Designing a nanobody against a Rhizobiaceae DUF982 domain-containing protein

The target, a DUF982 domain-containing protein from Rhizobiaceae: MHIPDVPWSIAVSVRLQNGSEHIFHGPYDALDFLENEWPLRHGQKYHRAIRSCRAALNKMTPLAIAREDFIAACLEAGMPAKAMPPVFYTGTAGARSTR

The starting nanobody, numbered sequentially along its chain: QVQLQESGGGLVQPGGSLRLSCAASGDISRIRSMGWYRQSPGKQRELVATINIRGIAAHVYSVKGRFTISRENAKNAWYLQMNSLKPEDTGVYYCHAQRRGQPSSWGQGTQVTVSS

Predicted structure:
Amino acid sequence: MHIPDVPWSIAVSVRLQNGSEHIFHGPYDALDFLENEWPLRHGQKYHRAIRSCRAALNKMTPLAIAREDFIAACLEAGMPAKAMPPVFYTGTAGARSTR
Amino acid sequence: QVQLQESGGGLVQPGGSLRLSCAASGDISRIRSMGWYRQSPGKQRELVATINIRGIAAHVYSVKGRFTISRENAKNAWYLQMNSLKPEDTGVYYCHAQRRGQPSSWGQGTQVTVSS
């Protein structure tokens, strides 16, 4: 798999329907959730989020657009989202290795 | 269900080091992200570091350059190497696993005390 795991500058915490909060650090995390865990597979914002997260992973859409679309899809599905505290990222999964 | 078992906490002098370990067992195939949180006296539980299954790590700025999260897939474990420890780092450290389609799992916590 060569699709890069490119994080958002500010990660998103989402309150899932089971009451847990999950952190999404970028469009890879968001797309995995949309495709494999989403409670209802319909809605305009759900489909838009899938498209924009895929596009962002292929460098065809800004990361910020995918983040906004993901947050909107979460709201559409009744899962509140909030910004996480700022973090410092390290590591380069799928993009390059330091050795 | 996933069970998380922490180890490595203790009492250490300022400037010292500790290495926390978290071992996961049970249904580990759905773990998407792993991490460490801490709860200092008089404060709420707060994020310290996370690492995803692809190796991208994130640390809060207060531990930048001092703490390093890492993982060892073969052992279903992740670690927090804590260097240059300060009294402000004192607290209970919890390991955390974020799982696909499941509630998050938490360890029971391990005490880290940094004092002279």

Nothing here was measured; every structure and outcome is a prediction.

The first step, Gly101→Tyr in CDR3, was predicted to leave the binder no better or worse at holding the target. The tyrosine kept the backbone hydrogen bond to target Glu37 and added contacts with target Asn36 and Glu37. Losses at binder Ile56 and Gln102 may have offset these gains, and the starting design remained the running best.

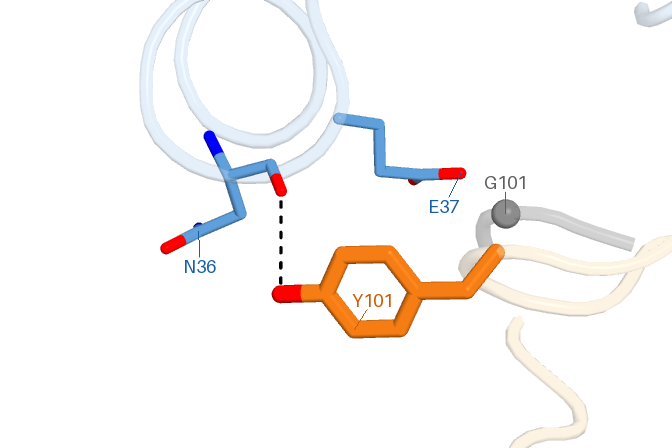
Gly101→Tyr beside target Asn36 and Glu37, with the old side chain gray, the new one orange and target residues blue. Each close-up shows one of several predicted models, with close polar atoms joined by dashes; the text counts only contacts that most of the models share.

Gly55→Leu in CDR2 looked like a wash in silico and was not kept. Like the glycine, the leucine only grazed target Thr90 and Gly91, so its extra bulk found little to rest against.

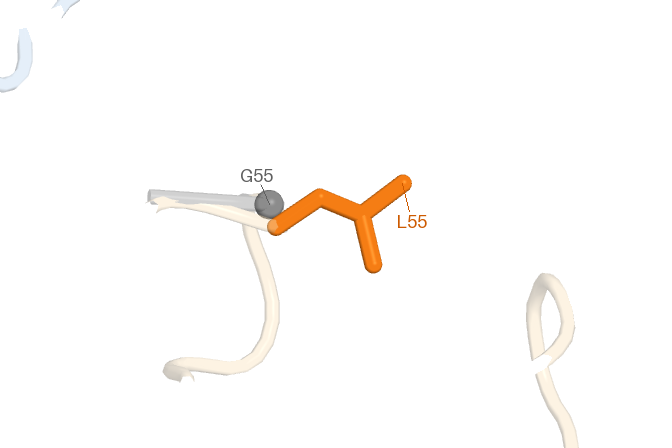
Gly55→Leu, with no target residue near enough to be drawn.

Gln98→Glu in CDR3 made the modelled binder stick more tightly and became the running best. Both side chains lay against target His22 and hydrogen-bonded to the backbone of target Ile23. A few contacts elsewhere disappeared, including the salt bridge from binder Arg32 to target Asp32, so the contacts did not explain the gain.

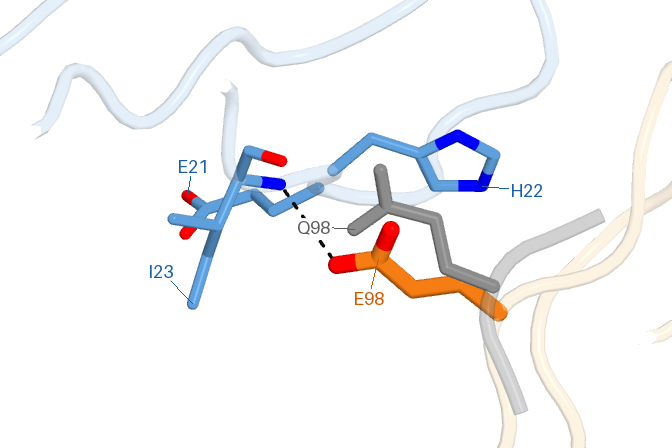
Gln98→Glu with target Glu21, His22 and Ile23.

According to the prediction, Arg54→Ile in CDR2 made the binder worse at holding the target. The arginine had formed salt bridges with target Asp5 and Asp29 and leaned on Tyr28, whereas isoleucine touched only target Ile3. Removing a positive charge from this acidic patch was the likely cost, and Arg54 stayed.

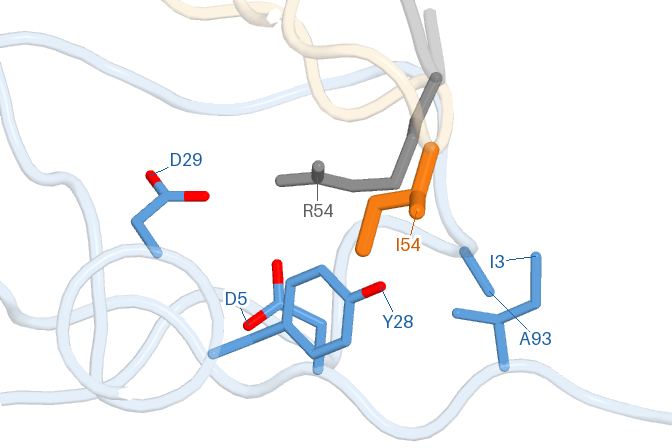
Arg54→Ile with target Ile3, Asp5, Tyr28 and Asp29.

Checked computationally, Ile56→Arg in CDR2 looked like an upgrade. Isoleucine had rested against target Asp5 and Thr92 but could not pair with a charge. Arginine formed salt bridges with target Asp5 and Asp29 and lay along His25 and Tyr89, apparently suiting the patch in both charge and reach. It joined Glu98 in the running best.

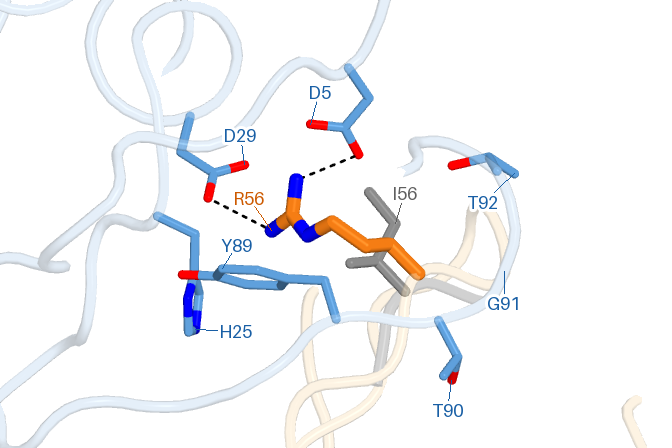
Ile56→Arg with target Asp5, His25, Asp29 and Tyr89.

Ala58→Met/His59→Trp in CDR2 was predicted to make the binder stick far less tightly. Ala58 had sat against target Val87 and Tyr89, while His59 paired backbone to backbone with target Phe88. With the larger residues the binder shifted: the pairing moved to target Tyr89, Met58 met other neighbours, and binder Arg54 and Arg56 lost their salt bridges to target Asp29. The slipped strand pairing may have been responsible, though neither mutation could be blamed alone. Both were dropped.

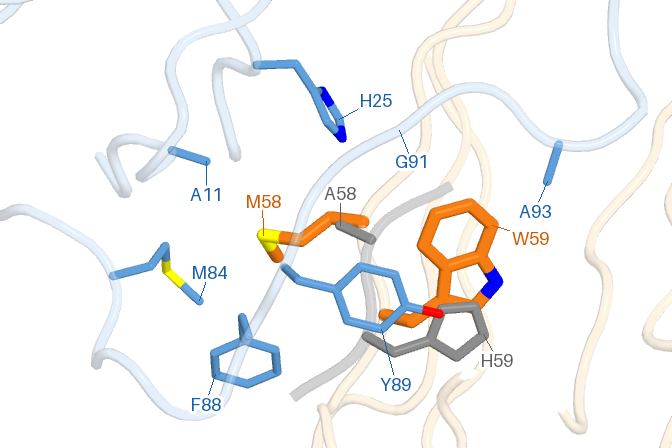
Ala58→Met/His59→Trp with target Met84, Phe88, Tyr89 and Gly91.

Ala58→Val by itself left the binder far worse at holding the target in the prediction, and it was discarded. No reliable binding arrangement emerged, so there were no new contacts to interpret. The space beside target Val87 and Tyr89 may have been too tight even for a small branched side chain.

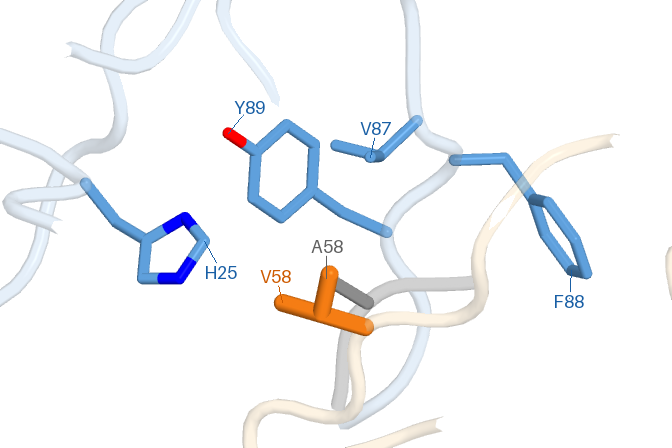
Ala58→Val with target His25, Val87, Phe88 and Tyr89.

Arg56→His came out of the calculation as a large downgrade. Histidine hydrogen-bonded to target Asp5 and touched Thr92, but the salt bridges and the packing against target His25 and Tyr89 were gone. Being shorter and mostly uncharged, it was probably a poor partner for the aspartates. Arg56 was retained.

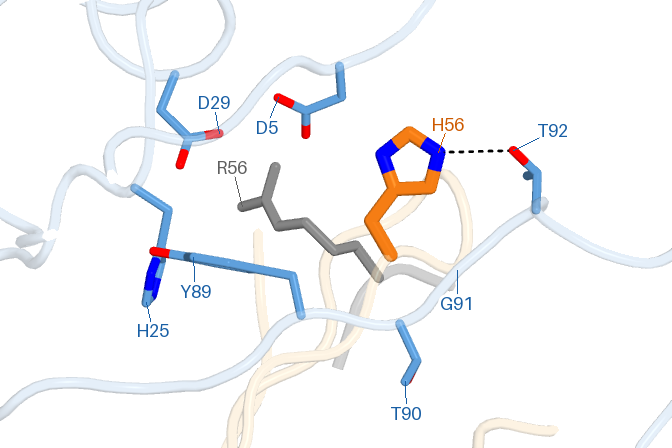
Arg56→His with target Asp5, His25, Asp29 and Tyr89.

Put simply, Thr50→Ser/Arg56→Tyr in CDR2 made the modelled binder stick much less tightly. Serine hydrogen-bonded to target His25, which the threonine only brushed in the running best, but tyrosine merely rested against target Asp5 with no salt bridge. The lost charge was a plausible cause, although the mutations were not separated. Neither was kept.

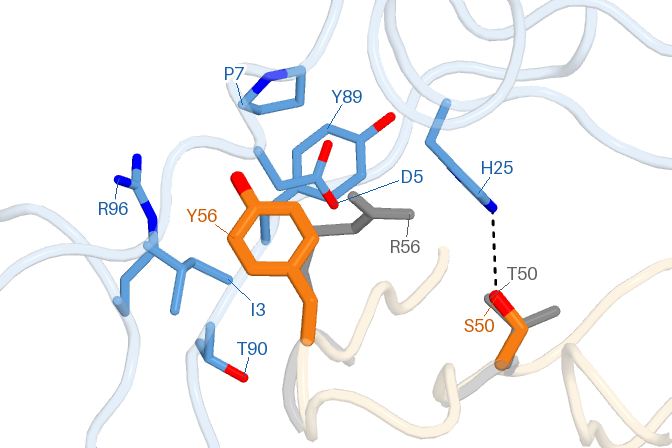
Thr50→Ser/Arg56→Tyr with target Asp5, Pro7, His25 and Tyr89.

According to the prediction, Glu98→His made the binder far worse at holding the target, so Glu98 stayed. Histidine still lay against target His22 and even hydrogen-bonded to it, but gave up the bond to the target Ile23 backbone that glutamine and glutamate had both made. Binder Arg54 also lost its salt bridges. A rigid ring here may have disturbed how the whole binder sat.

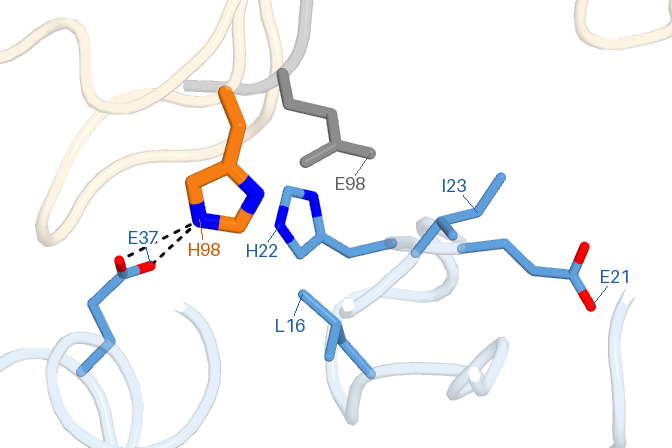
Glu98→His with target Glu21, His22 and Ile23.

Arg54→Leu looked like a downgrade in silico and was set aside. Leucine preserved the packing against target Tyr28 and touched Asp5, yet could not form the salt bridges to Asp5 and Asp29. Together with the isoleucine result, this suggested that hydrophobic contact could not replace the charge.

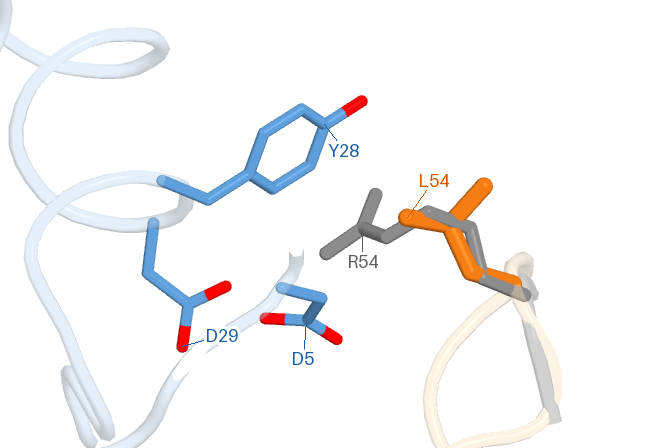
Arg54→Leu with target Asp5, Tyr28 and Asp29.

With Ala58→Glu, the binder was expected to stick far less tightly, and again the model could not place it with confidence. Alanine was kept. Since charged and hydrophobic replacements had both fared badly beside target Val87 and Tyr89, size seemed the common problem.

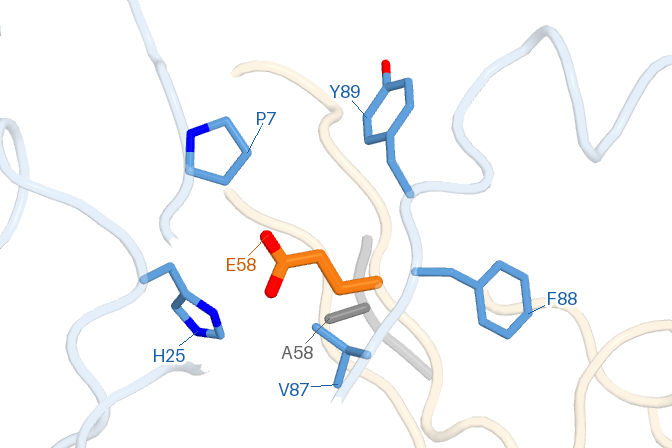
Ala58→Glu with target Val87, Phe88 and Tyr89.

Thr50→Ile was predicted to leave the binder much worse at holding the target and was not carried forward. Either residue made only glancing contact with target Ile23 and His25, but binder Arg56 lost its packing against His25 and its salt bridge to target Asp29. The bulkier, nonpolar residue may have acted indirectly by unsettling that arginine.

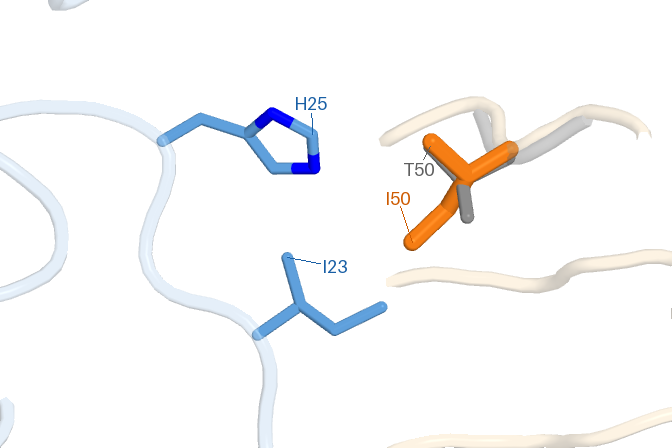
Thr50→Ile with target Ile23 and His25.

Checked in silico, Arg56→Lys looked like a wash. Lysine kept a salt bridge to target Asp5, hydrogen-bonded to its backbone and lay against Pro7 and Tyr89, though it made no bridge to Asp29. This pointed to a long, positive side chain near Asp5 as the main requirement. The running best kept arginine.

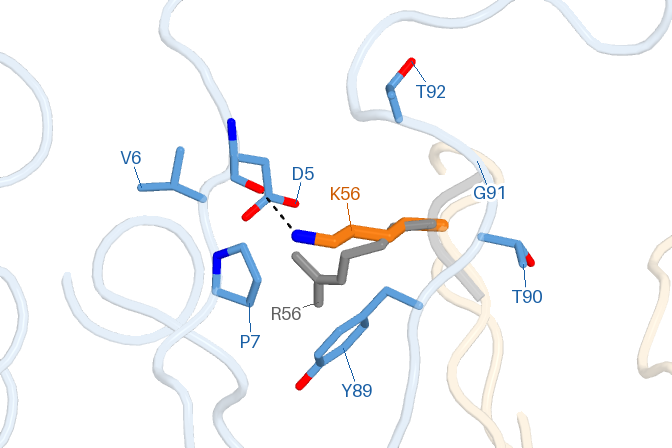
Arg56→Lys with target Asp5, Pro7 and Tyr89.

Gln102→His in CDR3 left the modelled binder sticking about as before and was not adopted. Both residues hydrogen-bonded to target Asn18 through their own backbone, which probably explained why the side chain mattered little.

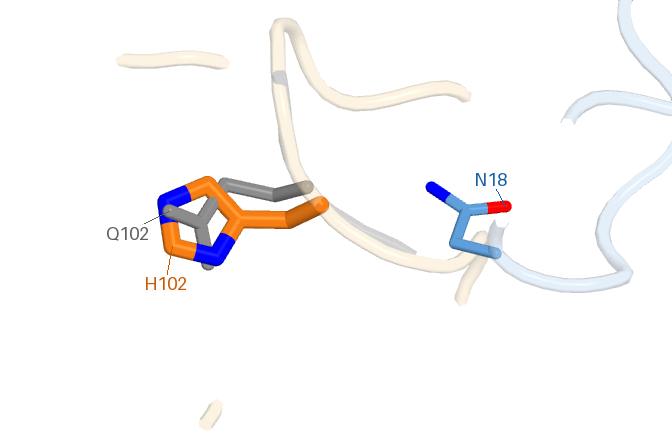
Gln102→His with target Asn18.

According to the prediction, Arg56→Ile/Pro103→Val made the binder worse at holding the target. In CDR3, proline had only skimmed target Asn18 and Ser20, and valine gained a backbone hydrogen bond to target His22. Isoleucine, however, traded the arginine's salt bridges for a contact with target Gly91. The decline fitted the earlier comparison of these residues at position 56, leaving the valine's own effect unknown. Both mutations were dropped.

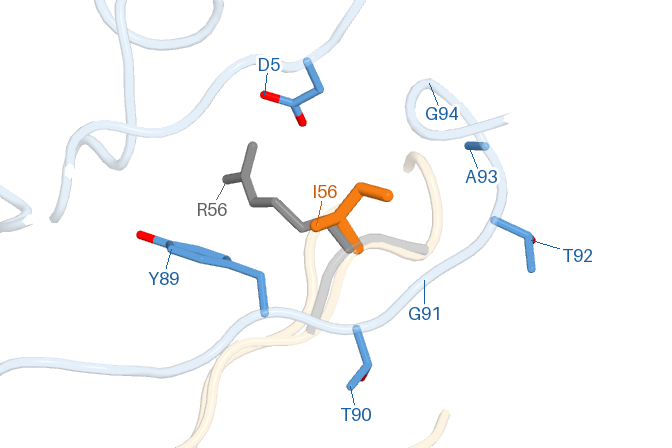
Arg56→Ile with target Asp5 and the stretch from Tyr89 to Gly94.

Asn52→Arg/Arg99→Leu, in CDR2 and CDR3 respectively, looked like an upgrade in the calculation and became the running best. Asparagine had hydrogen-bonded to target Asp5; arginine formed salt bridges with Asp5 and Asp29 and lay against His25. Position 99 remained marginal, just brushing target His22. Binder Arg54 lost its contacts with target Asp5 and Tyr28, and binder Arg32 its bridge to target Glu37. Arg52 taking over the acidic patch was a plausible explanation, but neither mutation was tested alone.

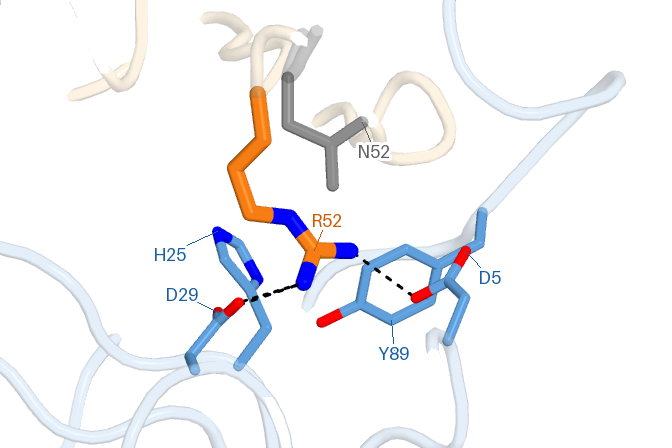
Asn52→Arg with target Asp5, His25, Asp29 and Tyr89.

The best design overall carried Asn52→Arg/Ile56→Arg/Gln98→Glu/Arg99→Leu. It was predicted to bind far better than the starting nanobody, with a confidently modelled interface.

Its sequence: QVQLQESGGGLVQPGGSLRLSCAASGDISRIRSMGWYRQSPGKQRELVATIRIRGRAAHVYSVKGRFTISRENAKNAWYLQMNSLKPEDTGVYYCHAELRGQPSSWGQGTQVTVSS

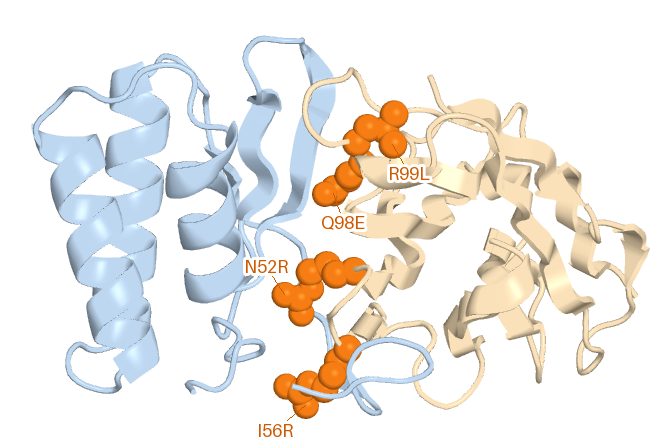
The whole final complex, with the target pale blue, the binder pale orange and the side chains that differ from the start as orange spheres.

Taken together, the predictions favored long, positive CDR2 side chains facing target Asp5 and Asp29. Arg52 and Arg56 filled that role in the final design, and lysine had served about as well at position 56. Next to them, binder Ala57 and His59 paired backbone to backbone with target Thr90 and Phe88, with a small alanine favored at position 58. Framework Tyr61 and Lys64 also lay against target Phe88, and Leu47 against target Ile23 and Met84. In CDR3, the predictions favored glutamate at position 98, beside target His22 and Ile23, while binder Arg100 bridged to target Asp32 and Glu37.

The changes tried at binder positions 55, 101 and 102 made little predicted difference. The predictions argued against enlarging Ala58, placing isoleucine at 50 or histidine at 98, and removing the positive charge at 56. They also disfavored hydrophobic replacements for Arg54, although these were tried only before Arg52 was introduced.